# Fitting a minibinder to a bacterial MoaD/ThiS family protein

A phenylalanine in a loop, just past the end of a strand, marks the binding site on this target, a bacterial MoaD/ThiS family protein. The site also includes several arginines and a nonpolar stretch near the C terminus. A 94-residue minibinder meets it with two helices.

Target sequence: MSTDHVELMPVHVQLFGRYRDVAADEGVMLQMPRGATVADLVSELHERLPDQLPERPTIAINRRQAMDDQVLEASDEIALIPPVAGG

Starting binder sequence: SELFFILLYYIALHADGVLKDPNNEELKEDLKDLAEQAIEIHKKEKLPDTVNEDFPDLGVSITLTASGDNYTFDIKKEDGEPVEVILTIKDKNQ

In silico complex, binder last:
């Protein structure tokens, strides 16, 4: 993975449910490389919030649950939502 | 905004989870938190006192009603035997 020459864009992740208590904040701001995917975002969230997230957290973007390979846009409304047990 | 709609969807899913596991206090707390956060957005965006959304892929509908100090989420599951969950959150006036 090489990010040495990649432009960074700010990505704001809104936190909901218990994640607001864990982070003591309504959101977290991340700097992501241009072209980063939801999978890359999840990796960064695990680093920012260690041991606070399930392996596959629920990410919603623009009224839809996001796919791992979806490319992030600076205008995206991104939400991190607690999973539903069972299922 | 899209976040309100997202929260209604996950409120419905969490309510269904609570019905299936009624002793799960973690799910109940998550449901309450999501409902309170949806109320924050409802107030911020000045949405109508009654909002109804259908999620046919889940077989679920949800109606939010703001009346006085109370916000009521009426969640109806339509597949199989009808089940209804009513969650009432008392709002602190500002």
């Amino acid at each position: 993975m090489s990010t040495d020459h990649v432009e960074l864009m700010p990505v704001h992740v809104q936190l909901f449910g218990r994640y607001r208590d864990v982070a003591a904040d309504e959101g977290v701001m991340l700097q992501m490389p241009r072209g980063a995917t939801v999978a890359d975002l999840v990796s960064e969230l695990h680093e920012r919030l260690p041991d606070q997230l399930p392996e596959r957290p629920t990410i919603a973007i623009n009224r839809r649950q996001a796919m791992d390979d979806q490319v992030l846009e600076a205008s995206d409304e991104i939400a991190l939502i607690p999973p539903v047990a069972g299922g | 905004s899209e976040l309100f709609f997202i929260l209604l969807y996950y409120i419905a899913l969490h309510a269904d989870g609570v019905l299936k596991d009624p002793n799960n206090e973690e799910l109940k707390e998550d449901l309450k938190d999501l409902a309170e956060q949806a109320i924050e957005i409802h107030k911020k965006e000045k949405l109508p006192d009654t909002v109804n959304e259908d999620f046919p892929d889940l077989g679920v509908s949800i109606t939010l009603t703001a009346s006085g100090d109370n916000y009521t989420f009426d969640i109806k599951k339509e597949d199989g035997e009808p089940v209804e969950v009513i969650l009432t959150i008392k709002d602190k006036n500002q």

All structures here are computational models, and all binding outcomes are predicted from them, not measured. At the start, binder helix 1 touches target residues including F16, R63, I81 and V84, while helix 2 forms salt bridges with target R18 and R20. Each variant is compared with the parent sequence, meaning the best design so far, and replacement positions always refer to the binder.

## E to Y at position 2, L to K at position 3

In helix 1, E2 forms a salt bridge with target R63 and a backbone hydrogen bond with E77, while L3 rests against target Q14 and F16. What happens with tyrosine and lysine in their places?

The pair is strongly disfavored by the calculation and is dropped. No reliable bound arrangement emerges. Losing the salt bridge or putting a charge beside F16 could be responsible, but the effects cannot be separated.

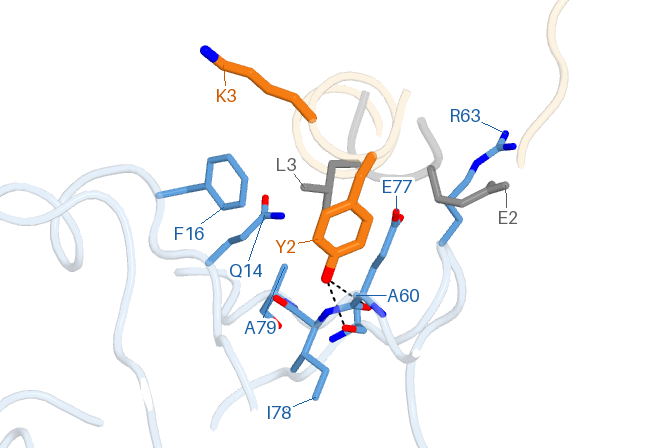
E to Y at position 2 and L to K at position 3 near target Q14, F16, R63 and E77, with old side chains gray, new ones orange and target residues blue. Dashes in these pictures mark polar contacts in a single prediction; only those that persist from model to model count as bonds in the text.

## F to E at position 5

The ring of binder F5, in helix 1, lies against target R63. How does glutamate fare beside this arginine?

Predicted binding is reduced, so F5 stays. The model cannot place the variant with confidence. A flat ring may suit the arginine better than a flexible, well-hydrated acid does, despite the opposite charges.

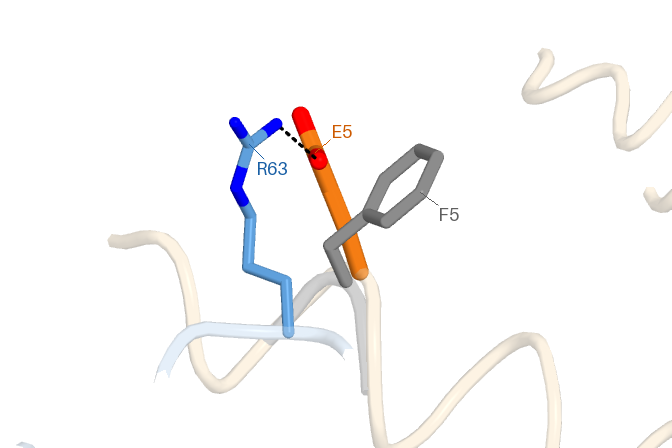
F to E at position 5 beside target R63.

## L to I at position 34

Binder L34, in helix 2, only grazes target F16 and G17. What is the effect of its isomer, isoleucine?

It is predicted to be very damaging and is discarded. The bound geometry is uncertain. Isoleucine branches closer to the backbone, which may disturb the helix or its packing, since the light target contact hardly explains so large an effect.

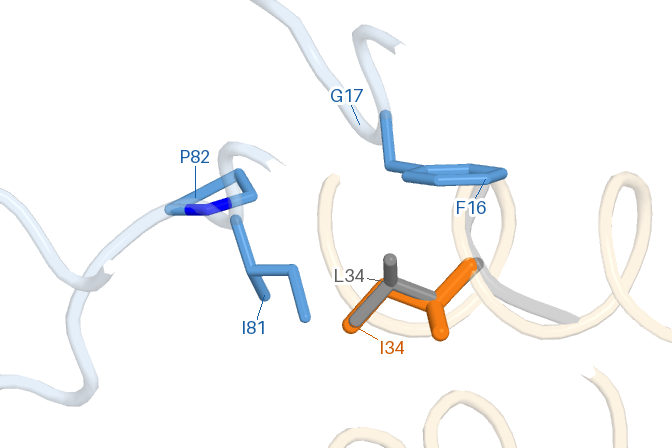
L to I at position 34, overlaid on the earlier pose, with target F16, G17, I81 and P82.

## D to Y at position 33

Binder D33 sits in helix 2 against target G17, close to the like charge of target D21. How does uncharged tyrosine compare?

The variant is much less likely to bind, by the model, and D33 is retained. No dependable complex is found. Any relief of repulsion is perhaps outweighed by a large ring crowding the target's loop.

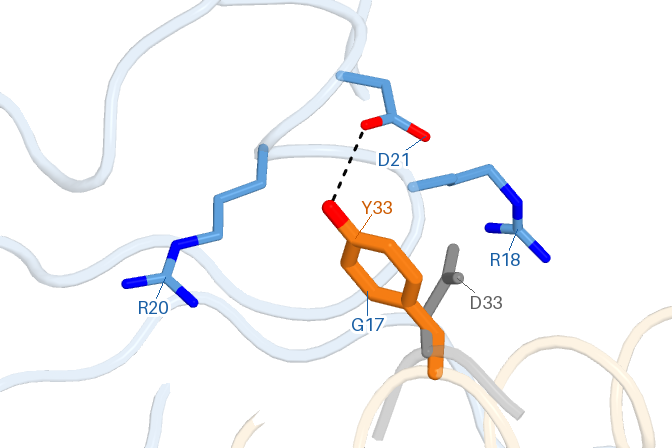
D to Y at position 33 with target G17, R18, R20 and D21.

## L to W at position 27

In helix 2, L27 makes a nonpolar contact with target V84. What does tryptophan do here?

The predicted effect is strongly negative, and leucine remains. The binder's placement becomes unclear, possibly because the broad, rigid indole does not fit where leucine does.

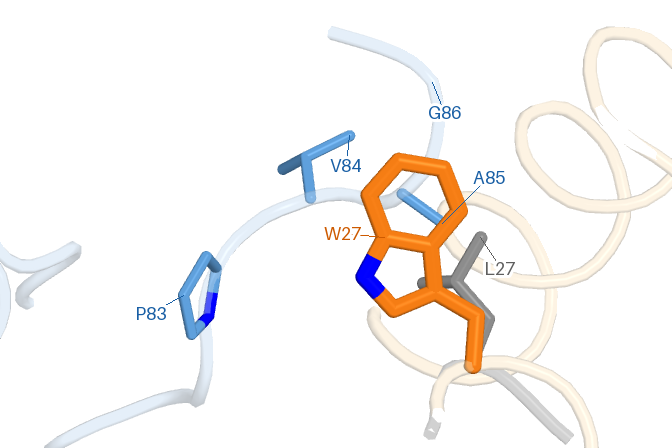
L to W at position 27 with target P83, V84, A85 and G86.

## I to V at position 41

Binder I41, in helix 2, has no consistent contact with the target. What follows from shortening it to valine?

The replacement is disfavored by the calculation and is not kept. No trustworthy pose results, and target contacts do not explain the loss. The missing methyl group may matter to the binder's own packing.

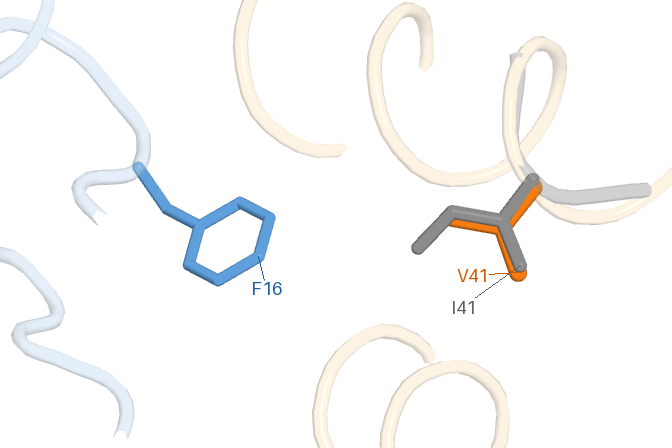
I to V at position 41, overlaid on the earlier pose, with target F16.

## D to F at position 30

From helix 2, D30 forms a salt bridge with target R18 and touches P82. How does phenylalanine fare between these neighbors?

Predicted binding is sharply reduced, so the parent sequence stands. The model settles on no clear complex. The ring cannot replace the charge pairing, and its bulk may add to the cost.

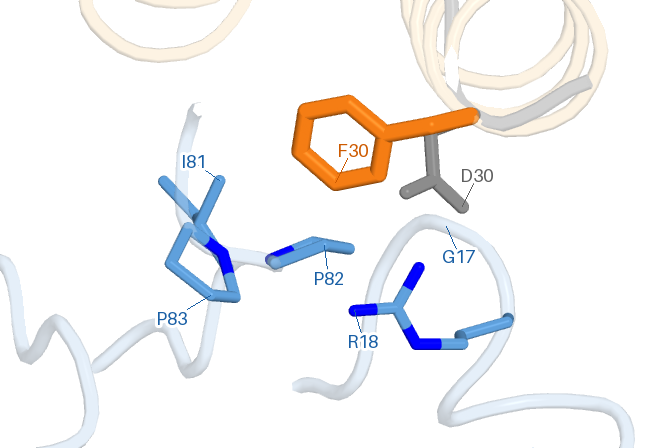
D to F at position 30, overlaid on the earlier pose, near target G17, R18 and P82.

## E to I at position 26

Binder E26, a turn earlier in helix 2, lies along target R18 and also forms a salt bridge with it. What happens when isoleucine takes over?

Predicted binding is essentially unchanged, and the parent sequence keeps E26. I26 only brushes R18, while binder L3 gains contact with target E77 and binder L34 with target I81. Either these contacts compensate, or this salt bridge adds little while binder D30 is available to R18.

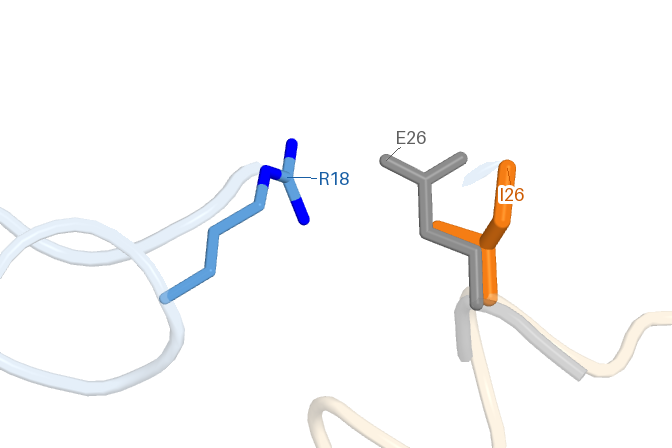
E to I at position 26 beside target R18.

## E to M at position 2, F to I at position 5

Binder E2 and F5 both touch target R63, with E2 also pairing with its charge and hydrogen bonding to target E77. How do methionine and isoleucine compare?

Together they are predicted to be damaging, and neither is carried forward. Their contacts cannot be assigned reliably. R63 loses both an acidic and an aromatic partner, and either loss might account for the result.

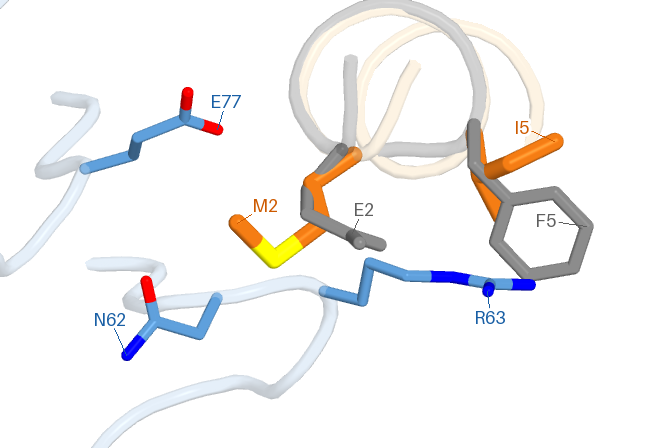
E to M at position 2 and F to I at position 5, overlaid on the earlier pose, with target N62, R63 and E77.

## I to R at position 6

Binder I6, in helix 1, sits against target A60 and R63. What does arginine do in this spot?

Predicted binding is improved, and this variant becomes the parent sequence. R6 lies against target F16 and E77 and forms a salt bridge with E77. Binder Y10 exchanges its contact with target T58 for F16 and A79, and binder H14 now packs against target P82. Arginine probably helps by reaching the acid while its long side chain covers part of the ring.

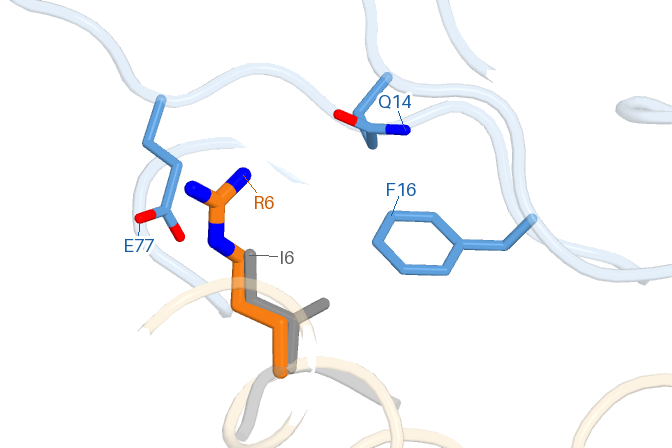
I to R at position 6, with the old binder overlaid on the new pose, near target Q14, F16 and E77.

## E to D at position 2

In the new parent sequence, E2 no longer pairs with target R63 and instead sits near the like charge of target E77. What comes of shortening it to aspartate?

The replacement is predicted to be tolerated, with no clear gain, so E2 stays. D2 makes no lasting target contact, and binder D33 comes near the like charge of target D21. Position 2 appears peripheral in this arrangement.

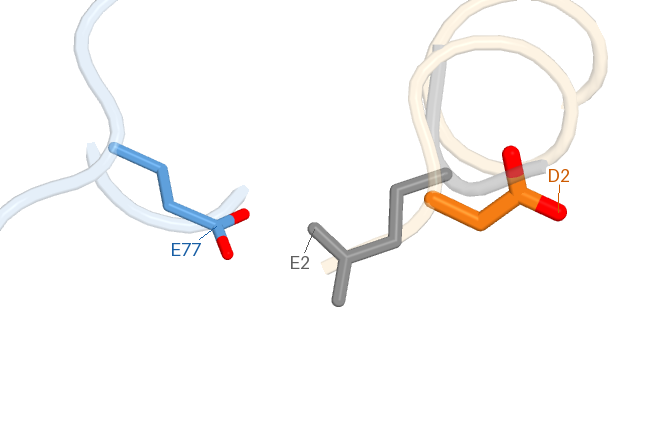
E to D at position 2 with target E77.

## L to Y at position 3

Binder L3 touches target Q14 and F16 from the start of helix 1. How does tyrosine fare there?

It is strongly favored by the calculation and joins R6 in the parent sequence. Y3 contacts target F16 and E26 and hydrogen bonds to the backbone of target L15. Binder R6 gains a hydrogen bond to target Q14, as does binder Y9 to the backbone of target R63. Meanwhile, binder Q37 loses contact with F16, and binder D33 approaches target D21. The benefit plausibly comes from a ring that covers F16 while presenting a hydroxyl to the adjacent backbone.

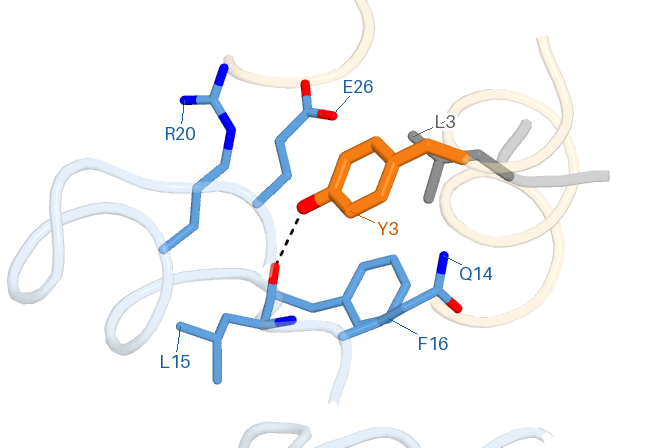
L to Y at position 3 with target Q14, L15, F16, R20 and E26.

## H to T at position 14

Binder H14, in helix 1, nestles against target I81, P82 and V84 and hydrogen bonds to the backbone of P82 and P83. What is the effect of threonine?

The variant is far less likely to bind, by the model, and H14 is kept. No convincing pose appears. Threonine can form hydrogen bonds but is probably too short to reach the same backbone.

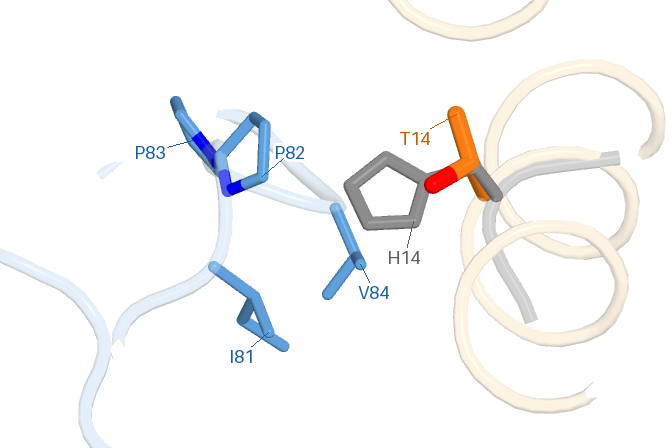
H to T at position 14, overlaid on the earlier pose, with target I81, P82, P83 and V84.

## Y to A at position 3, D to S at position 30

Binder Y3 touches target F16 and E26 and bonds to the L15 backbone, while binder D30 pairs with target R18 and touches P82. What happens with alanine and serine instead?

The pair is predicted to be highly damaging and is set aside. The interface is left undefined. Both helices presumably lose an anchor, although the share of each replacement is unknown.

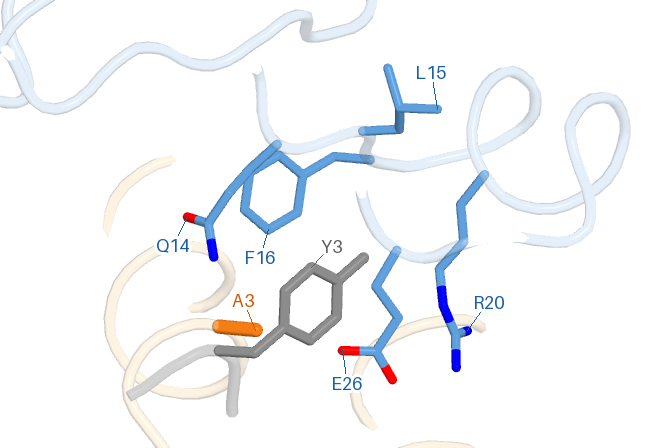
Y to A at position 3 with target Q14, L15, F16, R20 and E26.

## L to V at position 7, D to E at position 57

Binder L7 touches target F16 from helix 1, and D57, in a binder loop, forms a salt bridge with target R63. How do valine and glutamate compare?

The predicted effect is positive, and both enter the parent sequence. V7 still touches F16, and E57 still pairs with R63. Binder Y3 gains contact with target Q14, binder D33 with target R18, and binder E36 forms a salt bridge with target R20. D33 is no longer close to target D21, while binder Q37 loses its packing against target G17 and a hydrogen bond to D21. A small reseating may improve the charge matching, but neither replacement can be credited alone.

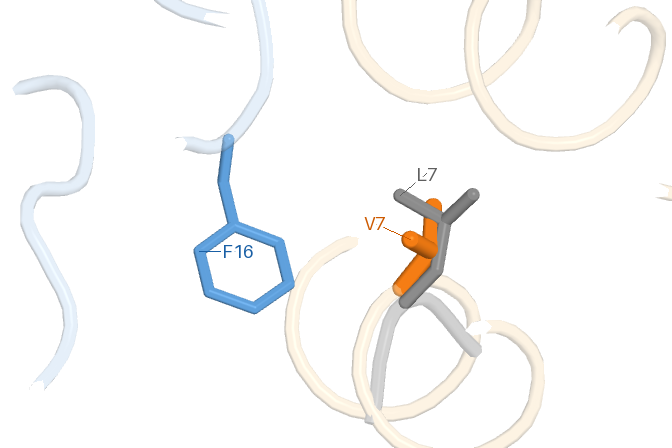
L to V at position 7 beside target F16.

## Y to A at position 9

Binder Y9, in helix 1, leans on target R63 and hydrogen bonds to its backbone. What does alanine do here?

Predicted binding is greatly reduced, and Y9 remains. The model gives no firm placement. A methyl group offers neither the ring's surface nor its hydroxyl, which likely leaves R63 poorly engaged.

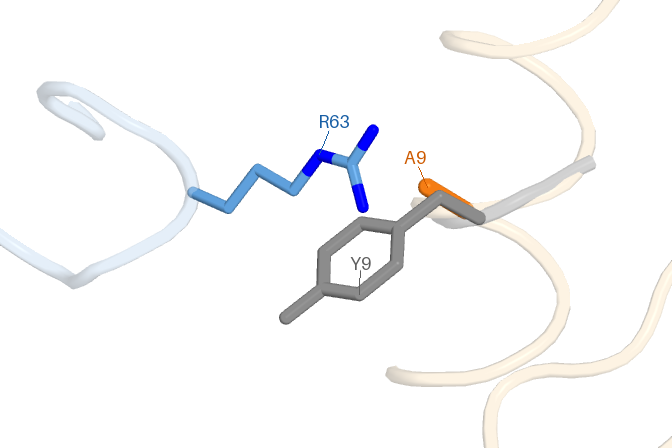
Y to A at position 9, overlaid on the earlier pose, with target R63.

## L to D at position 13

Binder L13 meets target V84 from helix 1. How does aspartate fare in its place?

It is heavily disfavored by the calculation and is not adopted. The bound arrangement is unresolved. Aspartate probably gives up a nonpolar contact while placing a charge where valine cannot stabilize it.

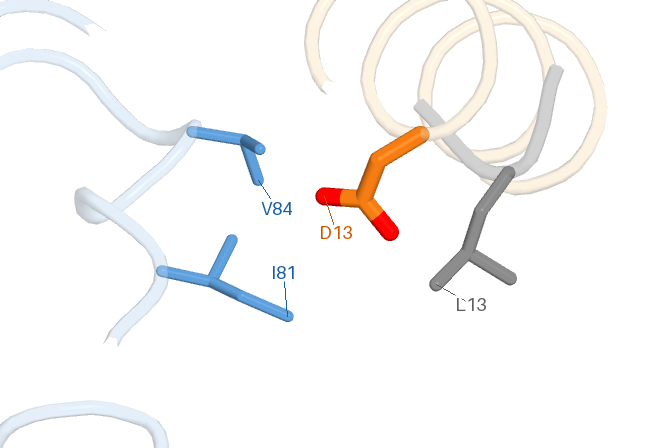
L to D at position 13 with target I81 and V84.

## Y to F at position 3, L to A at position 13

Binder Y3 contacts target Q14, F16 and E26 and bonds to the L15 backbone, while binder L13 touches target V84. What follows from phenylalanine and alanine at these positions?

The predicted effect is strongly negative, and the parent sequence is retained. No reliable contacts can be read. The lost hydroxyl, the reduced cover of V84, or both may be responsible, so this variant does not establish the hydroxyl's own worth.

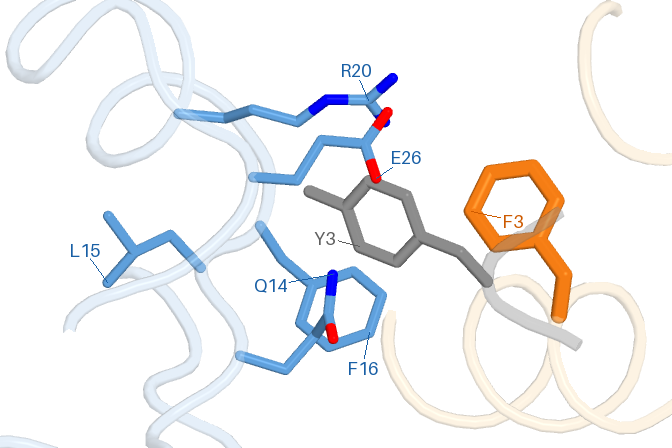
Y to F at position 3 with target Q14, L15, F16, R20 and E26.

## The resulting design and what the target wants

The best design carries L to Y at position 3, I to R at position 6, L to V at position 7 and D to E at position 57. Its predicted binding is greatly improved over the start, and its interface is modelled with confidence.

Final binder sequence: SEYFFRVLYYIALHADGVLKDPNNEELKEDLKDLAEQAIEIHKKEKLPDTVNEDFPELGVSITLTASGDNYTFDIKKEDGEPVEVILTIKDKNQ

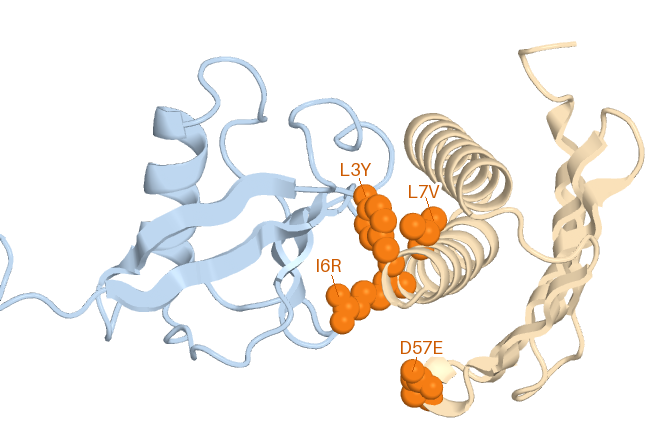
The whole final complex, with the target pale blue, the binder pale orange and side chains that differ from the start as orange spheres.

The predictions favor surrounding target F16 with binder Y3, R6, V7, Y10 and L34. The clearest gains come from side chains that combine packing with a polar link: tyrosine at position 3 reaching the target's L15 backbone, and arginine at position 6 reaching target E77.

At target R63, they favor aromatic residues at binder positions 5 and 9, with an acid at 57. Along target P82 to V84, they favor histidine at 14 for backbone hydrogen bonds and leucines at 13 and 27 for nonpolar contact. Aspartate at 30 pairs with target R18, whereas the binder's acid at 26 appears dispensable. Glutamates at 36 and 40 meet target R20, although they, like Y10, are not tested by replacement.

The predictions argue against large rings at positions 27, 30 and 33, acids at 5 and 13, and short side chains at 9 and 14. Even conservative replacements at 34 and 41 reduce predicted binding, so a residue with little target contact is not necessarily free to change.